A binder for this site on a GGDEF domain-containing protein from Aeromonas has two kinds of chemistry to satisfy at once. The target's β-strands offer backbone groups that need hydrogen-bond partners, while the hydrophobic side chains around them need to be covered without leaving nearby charges unpaired. All the structures and outcomes described here are computed predictions, and none has been checked by experiment.

The target sequence is: MLKHMVSELLRHCDSLCRLVRWGGEEFVLVCLHYDEGRAAALAERLRGALEGYRHWPLGLGITASFGVAERRKDSLEQALKRADEALYQAKQNGRNRVEVAPD

The starting design, an 89-residue minibinder, is: MLVFLKKKLGKFWKEIKNGKVVFVGVGFDFDNEEITLEEKEEAYEDNLFDLREMLEEGDLTPDERKAIEEYIKNVEKKLEEVKKRKAAN

Predicted complex (target, then binder):
Amino acid sequence: MLKHMVSELLRHCDSLCRLVRWGGEEFVLVCLHYDEGRAAALAERLRGALEGYRHWPLGLGITASFGVAERRKDSLEQALKRADEALYQAKQNGRNRVEVAPD
Amino acid sequence: MLVFLKKKLGKFWKEIKNGKVVFVGVGFDFDNEEITLEEKEEAYEDNLFDLREMLEEGDLTPDERKAIEEYIKNVEKKLEEVKKRKAAN
């Protein structure tokens, strides 16, 4: 299951991105040289691709939630935390959505 | 946990450390707990293996070592919870 989802995510990413498993069902996508707008557009493309994927076993509807945070003048730790908080908001606001961190 | 990302990303880490980067957190919206429990168990076991190897390498400061040890305890607790749920199913 997760292997197919990871493969689908990776089909849409270029060589400037790396996907790292962060926990059981959570990942972080690290996008070098992206700005917030480009990363949000990628996240929306990924969201749509998963929502429309028709090869899920037993007809299960699988979606993903995304939290986007550009590192600006804060530390990498702070930017990661903002991305995680935005992801949490995406899940709280109904799942199957992209949230961009304020700031 | 930047120490974890540093280890996982290798050479890529050098480029993001002082560069322009965006993080995208990704969480799958599973509603089938049995599938996620198997995947979570494997992920937590892989995490523990990596974290324990980081401790054995000996290139950590005392503060980094403490942070990794606390992370290990948290992951061990989560793994035990997953194993209990799997046994109940």

In the starting model, a binder strand running from V21 to F30 pairs with target strands on both sides, and binder helices cover the adjoining surface. Each step introduces mutations into the best binder so far, called the baseline, and is judged against it.

The first step is F28I/F30Y, at the end of the binder strand. F28 lies among target L2, M5, L9, F27, L50 and A64, and F30 meets target M1, M5, E25 and I62. The calculation has no real preference, so the baseline stands. I28 touches only target M5 and E25 but gains a backbone hydrogen bond to the latter, while Y30 retains target M1 and I62. Better strand pairing may offset the lost packing.

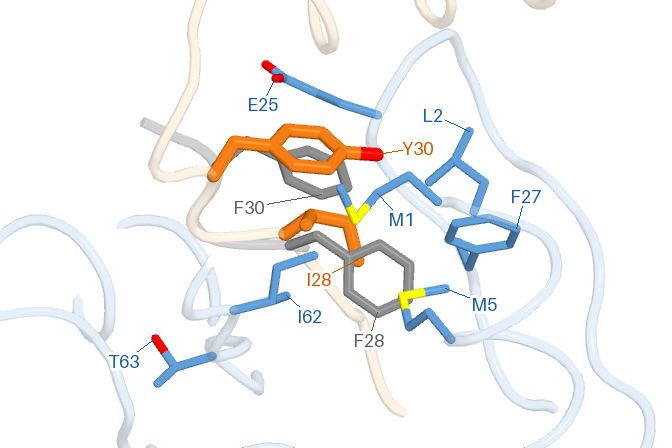
F28I/F30Y near target M1, M5, E25, F27 and I62, with old side chains in gray, new ones in orange and target residues in blue. Throughout, dashed lines are the polar contacts of just the one model drawn; the text follows the consensus of the predictions, so the two can differ.

The second step, F4Y/A43G, alters two helices. Binder F4 rests on target V20 and W22, and binder A43 on target G24. The pair is favored by the calculation and becomes the baseline. Y4 keeps the ring's contacts and adds a hydrogen bond to the backbone of target R21. G43 only grazes the target, and its neighbor Y44 now reaches target G23. Either the new hydroxyl or a closer approach to this glycine-rich loop could be responsible.

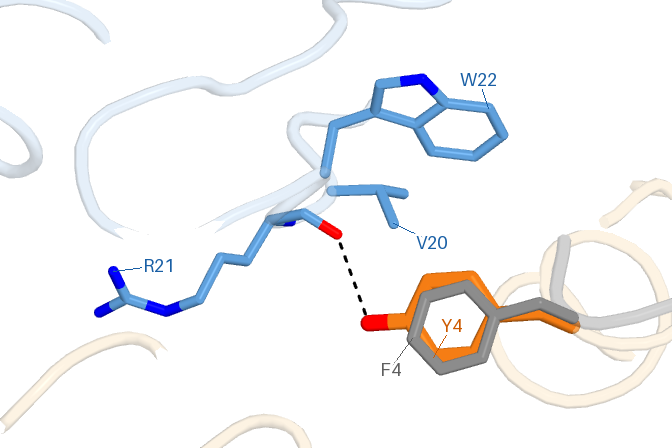
F4Y beside target V20, R21 and W22.

Next comes I16M/G43T, where binder I16 contacts target V30 and L76 and binder G43 skims target R21, G23 and G24. The calculation disfavors it. M16 keeps the same partners, and T43 presses on target L2, R21 and G24, but the hydrogen bond from binder Y4, the contact of binder Y44 with target G23 and a backbone bond from binder F28 to target E25 disappear. Threonine may hold the helix away from the loop, though methionine could also contribute.

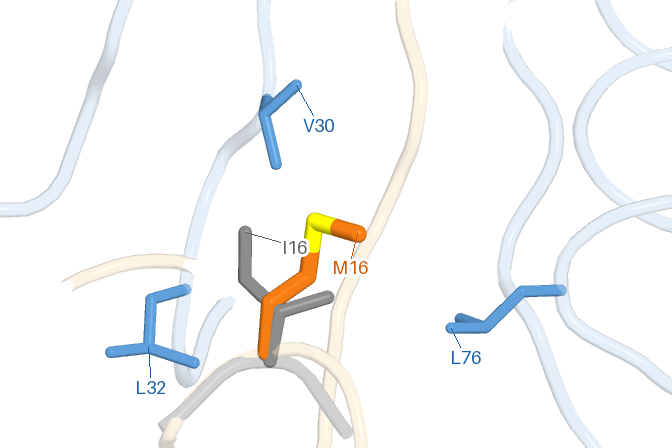
I16M with target V30, L32 and L76.

In E15I/F28W/F30M, binder E15 starts against target L32, binder F28 in its hydrophobic cluster, and binder F30 against target L2, M5, E25 and I62. This combination is disfavored. I15 still touches target L32, and M30 lies on target L60 and I62. W28 gives up target L9, F27, L50 and A64, along with the backbone bond to target E25, which suggests that the indole fits poorly in this setting.

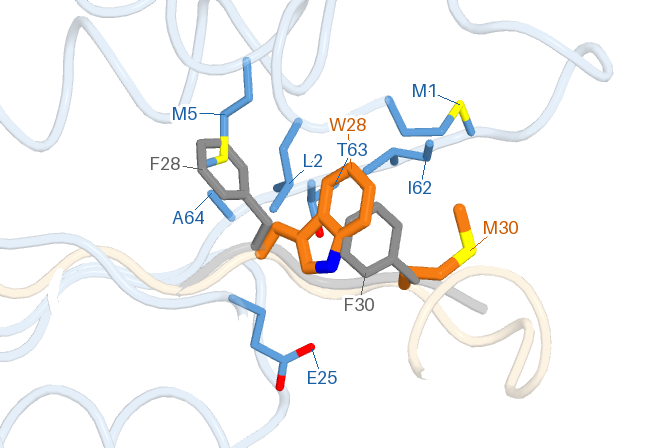
F28W/F30M among target M1, L2, M5, E25 and I62.

The fifth step is K20L/V26R/E39L. Binder K20 pairs with the backbone of target H33 and lies along target Y34 and D35; binder V26 pairs with target F27 and touches target F66; binder E39 meets target M1 and L2. The calculation strongly disfavors the result. L39 keeps its partners, but neither L20 nor R26 holds a stable contact. A long, charged arginine at a hydrophobic strand position is a plausible cause, although it is not tested alone.

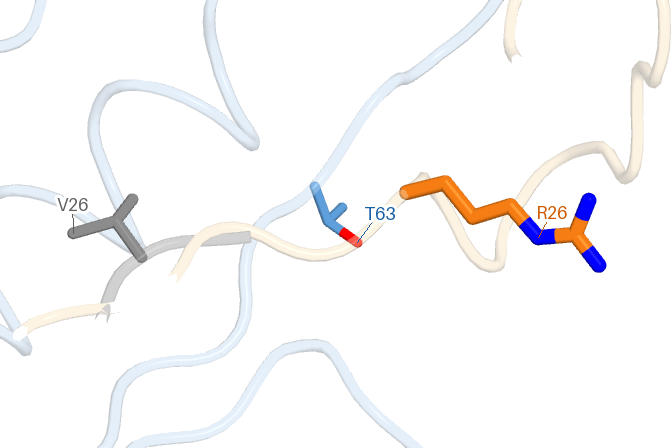
V26R near target T63, with the old binder superimposed on the new pose.

G27K/E39F/Y71R follows. Binder G27 offers only a backbone bond to target S65, binder E39 lies on target M1 and L2, and binder Y71 brushes target W22. These mutations are favored and carried forward. K27 preserves the backbone bond, extends along target E26, L87 and K91, and forms a salt bridge with target E25, despite the like charge of target R95 nearby. F39 contacts target L2, R21, E25 and F27, and binder R71 donates a hydrogen bond to the backbone of target W22. Binder D31 also pairs with target G61. The gain probably reflects this broader interface, but it cannot be assigned to one mutation.

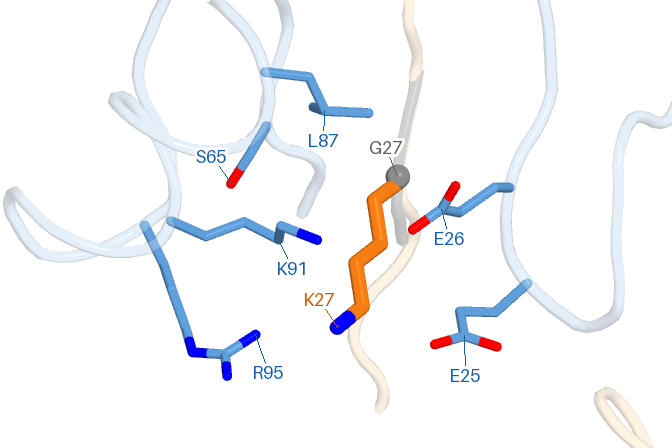
G27K with target E25, E26, S65, L87, K91 and R95.

The seventh step, V26I/F28W, enlarges two strand residues. Binder V26 sits against target F27 and F66, and binder F28 against target M5, L9, F27, L50 and A64. The pair is disfavored by the calculation. I26 keeps valine's contacts and W28 even adds target I62, yet the backbone bonds from binder positions 28 and 31 to target E25 and G61 are lost. The bulky ring may be accommodated at the expense of strand pairing.

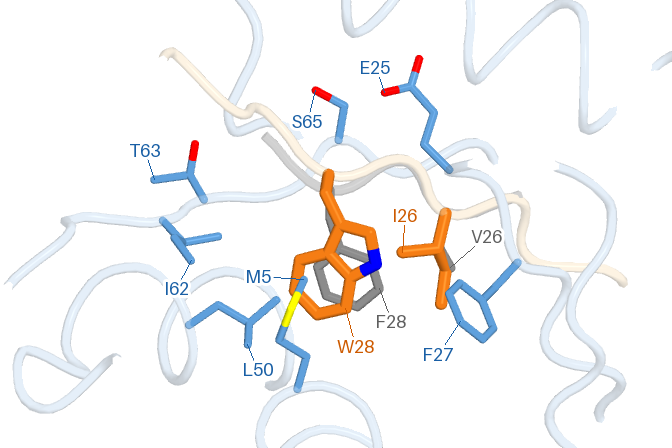
V26I/F28W near target M5, E25, F27, L50 and I62.

F28L changes that same phenylalanine alone, a residue that combines its hydrophobic contacts with a backbone bond to target E25. The calculation favors leucine, which joins the baseline. L28 keeps the bond but packs only against target F27, while binder K40 gains contact with target G24. The reduced packing does not itself explain the improvement; perhaps a smaller side chain lets the strand sit with less strain.

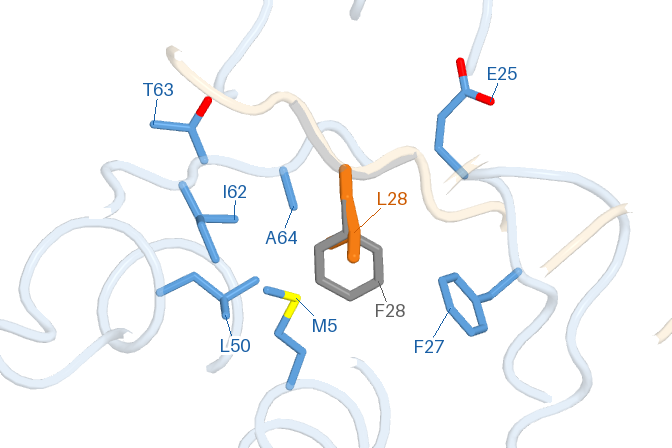
F28L amid target M5, E25, F27, L50 and A64.

The ninth step is V26I by itself, at the valine touching target F27 and F66. It is neither favored nor disfavored, and valine stays. Isoleucine reproduces the packing and the backbone bond, so there seems to be room for an extra carbon but no reward for it. This also points to tryptophan as the likelier liability in the seventh step.

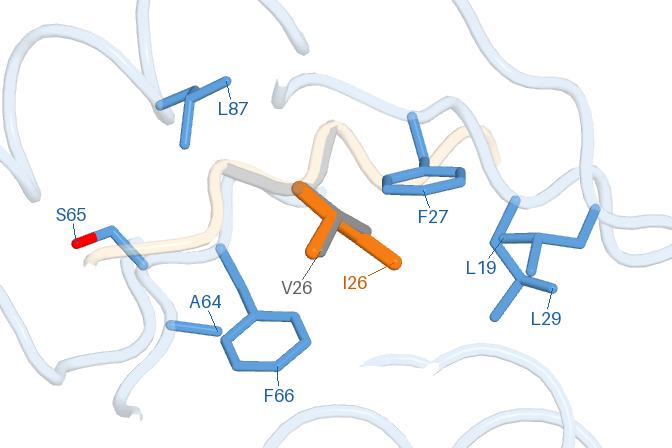
V26I beside target F27, L29 and F66.

K17E/V26I adds a charge reversal at binder K17, whose backbone hydrogen-bonds to target R71. Again the calculation is indifferent, and the baseline is unchanged. E17 keeps that bond, I26 behaves as before, and binder Y4 regains target V20. An interaction made through the main chain would be expected to depend little on side-chain charge.

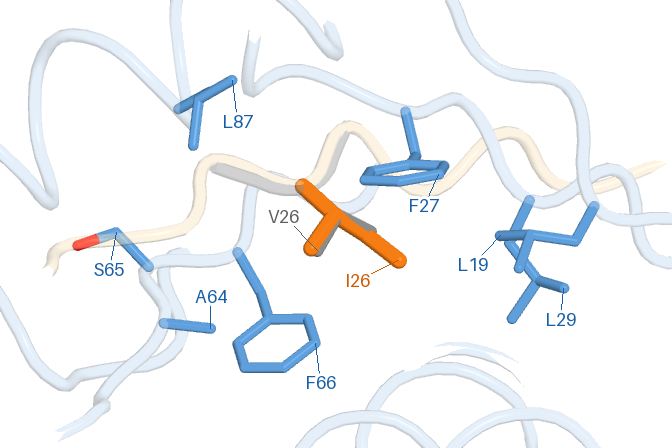
V26I, from K17E/V26I, with target F27, L29 and F66.

V22Y/F23Y acts near the start of the strand. Binder V22 is surrounded by target Y34, D35, A39 and E70, and binder F23 by target V30, L76, A79 and L80. The double mutation is strongly disfavored. Y22 hydrogen-bonds to target E70 but trades target A39 for E36, and binder K20 loses its packing on the target loop from H33 to D35. Y23 keeps its neighbors. Crowding at position 22, a hydroxyl in nonpolar surroundings at position 23, or both may account for the penalty.

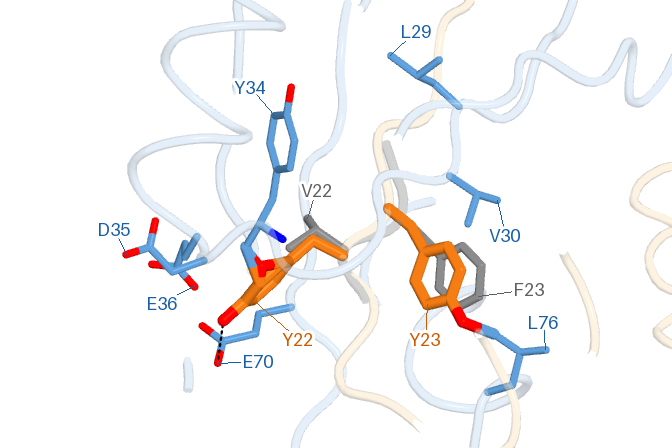
V22Y/F23Y among target V30, Y34, D35, E36, E70 and L76.

In I16V/V26I, binder I16 initially covers target V30 and L32, and binder V26 target F27 and F66. The variant comes out level with the baseline and is not kept. I26 again preserves its contacts, whereas V16 reaches only target V30, and binder L9 and F12 lose target V20 and V30, respectively. This helical face apparently tolerates a little less packing.

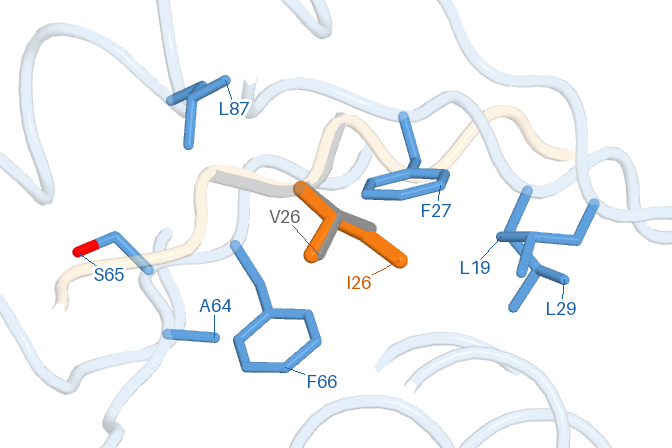
V26I, from I16V/V26I, near target F27, L29 and F66.

The thirteenth step is F23W/V24Y/V26R. Binder F23 contacts target V30, L76, A79 and L80, binder V24 target L29, F66 and V68, and binder V26 target F27 and F66. The calculation disfavors this set by a wide margin. W23 loses target L76 and the backbone bond to target A69, and Y24 leaves target F66 and V68 for A39 and A43. R26 stays paired but places its side chain against target L9 and F66. Excess bulk and a poorly solvated charge are both likely costs.

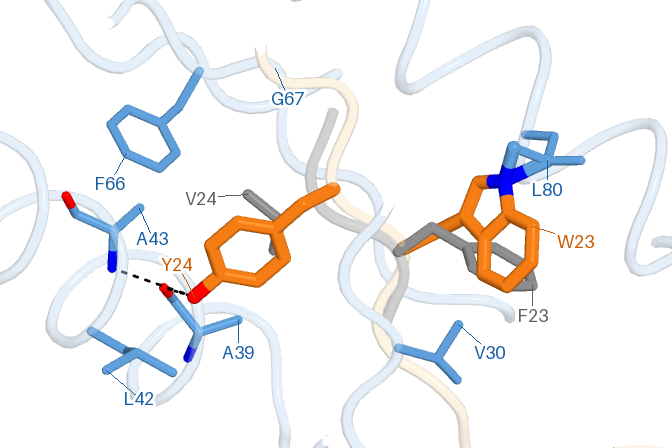
F23W/V24Y with target V30, A39, A43, F66 and L80.

V21A/D31L changes both ends of the paired segment, where binder V21 and D31 make backbone bonds and packing contacts with target R71 and G61, respectively. It is disfavored by the calculation. Both main-chain pairings survive, but A21 no longer packs against target R71, L31 cannot make aspartate's side-chain hydrogen bond to target G61, and binder K20 loses its packing on target H33. The original side chains may help secure the ends of the strand.

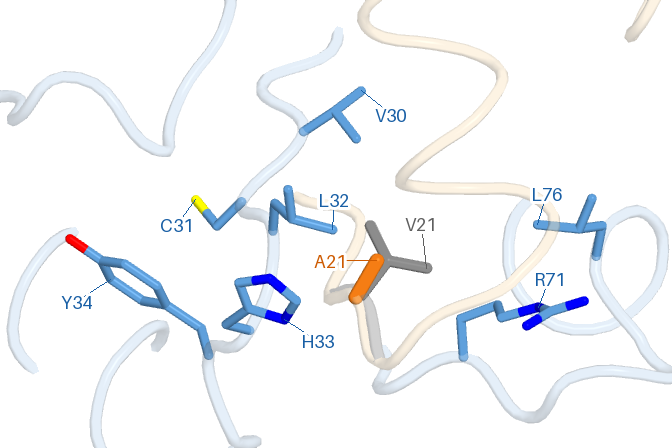
V21A near target L32, H33, Y34 and R71.

I16V/K40M shortens the isoleucine lying on target V30 and L32 and replaces binder K40, which touches target G24 and forms a salt bridge with target E25. The calculation favors neither version, so the baseline remains. V16 again releases target L32, and M40 keeps lysine's packing without its charge. That salt bridge may be dispensable because binder K27 also pairs with target E25.

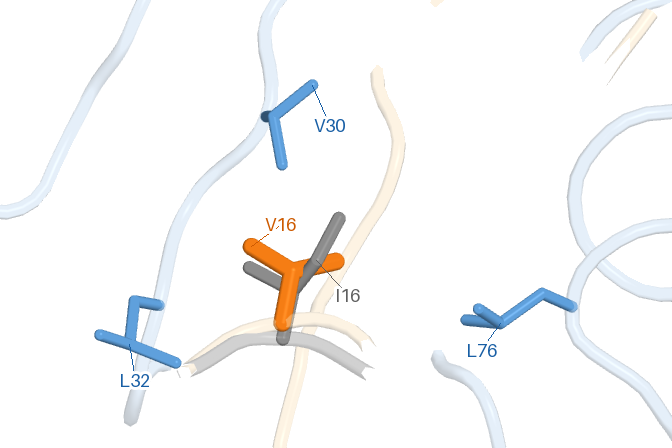
I16V beside target V30, L32 and L76.

L9Y replaces a leucine of the binder's first helix that rests on target R18 and V20. Tyrosine is disfavored. It has the same partners, but the surroundings shift: binder M1 and L2 gain contacts, while binder L5 loses target W22, binder K8 loses target V20, and binder N47 loses its hydrogen bond to target R21. The larger ring probably nudges the helix into a less suitable position.

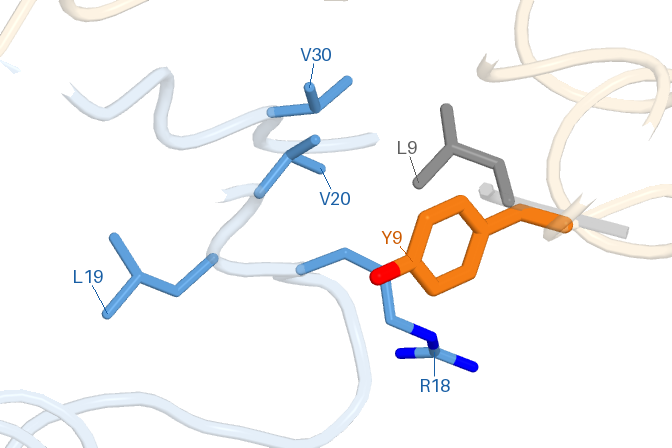
L9Y with target R18, L19, V20 and V30.

The best design overall carries F4Y/G27K/F28L/E39F/A43G/Y71R. It is strongly favored over the starting binder, and its interface is predicted with confidence.

Its sequence is: MLVYLKKKLGKFWKEIKNGKVVFVGVKLDFDNEEITLEFKEEGYEDNLFDLREMLEEGDLTPDERKAIEERIKNVEKKLEEVKKRKAAN

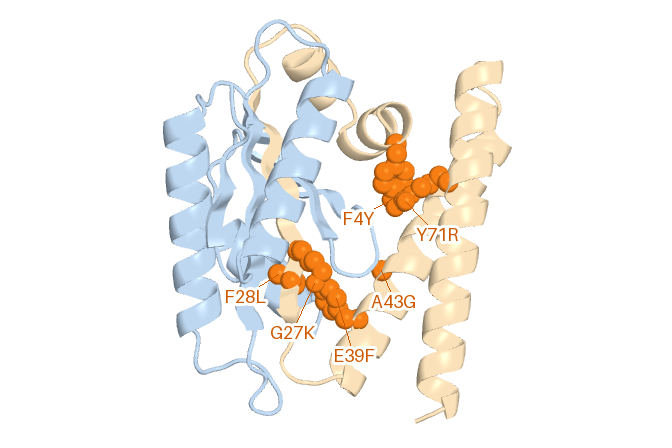
The final complex, with the target in pale blue, the binder in pale orange and side chains that differ from the start as orange spheres.

For this target, the predictions favor a binder built around a strand whose backbone pairing extends from position 20 to 31. The preferred side chains are valine at binder positions 21, 22 and 24, phenylalanine at 23, and either valine or isoleucine at 26. Leucine is preferred to phenylalanine at 28, the only gain traced to a single mutation. Lysine at 27 reaches target E25, and aspartate at 31 bonds to the backbone of target G61.

Around the strand, binder L5, L9, F12 and I16 cover the patch containing target V20, V30 and L32. The target segment from R21 to E25 is best met by binder Y4 with G43, and by binder F39 and R71 with K27, each supported only as a group. Charge appears to matter little at binder positions 17 and 40. The predictions argue against tyrosine at binder position 9 and, on the evidence of combined mutations, against tyrosine at 22 to 24, tryptophan at 23 or 28, arginine at 26 and threonine at 43. Added side-chain contact is not expected to improve binding when it costs backbone pairing.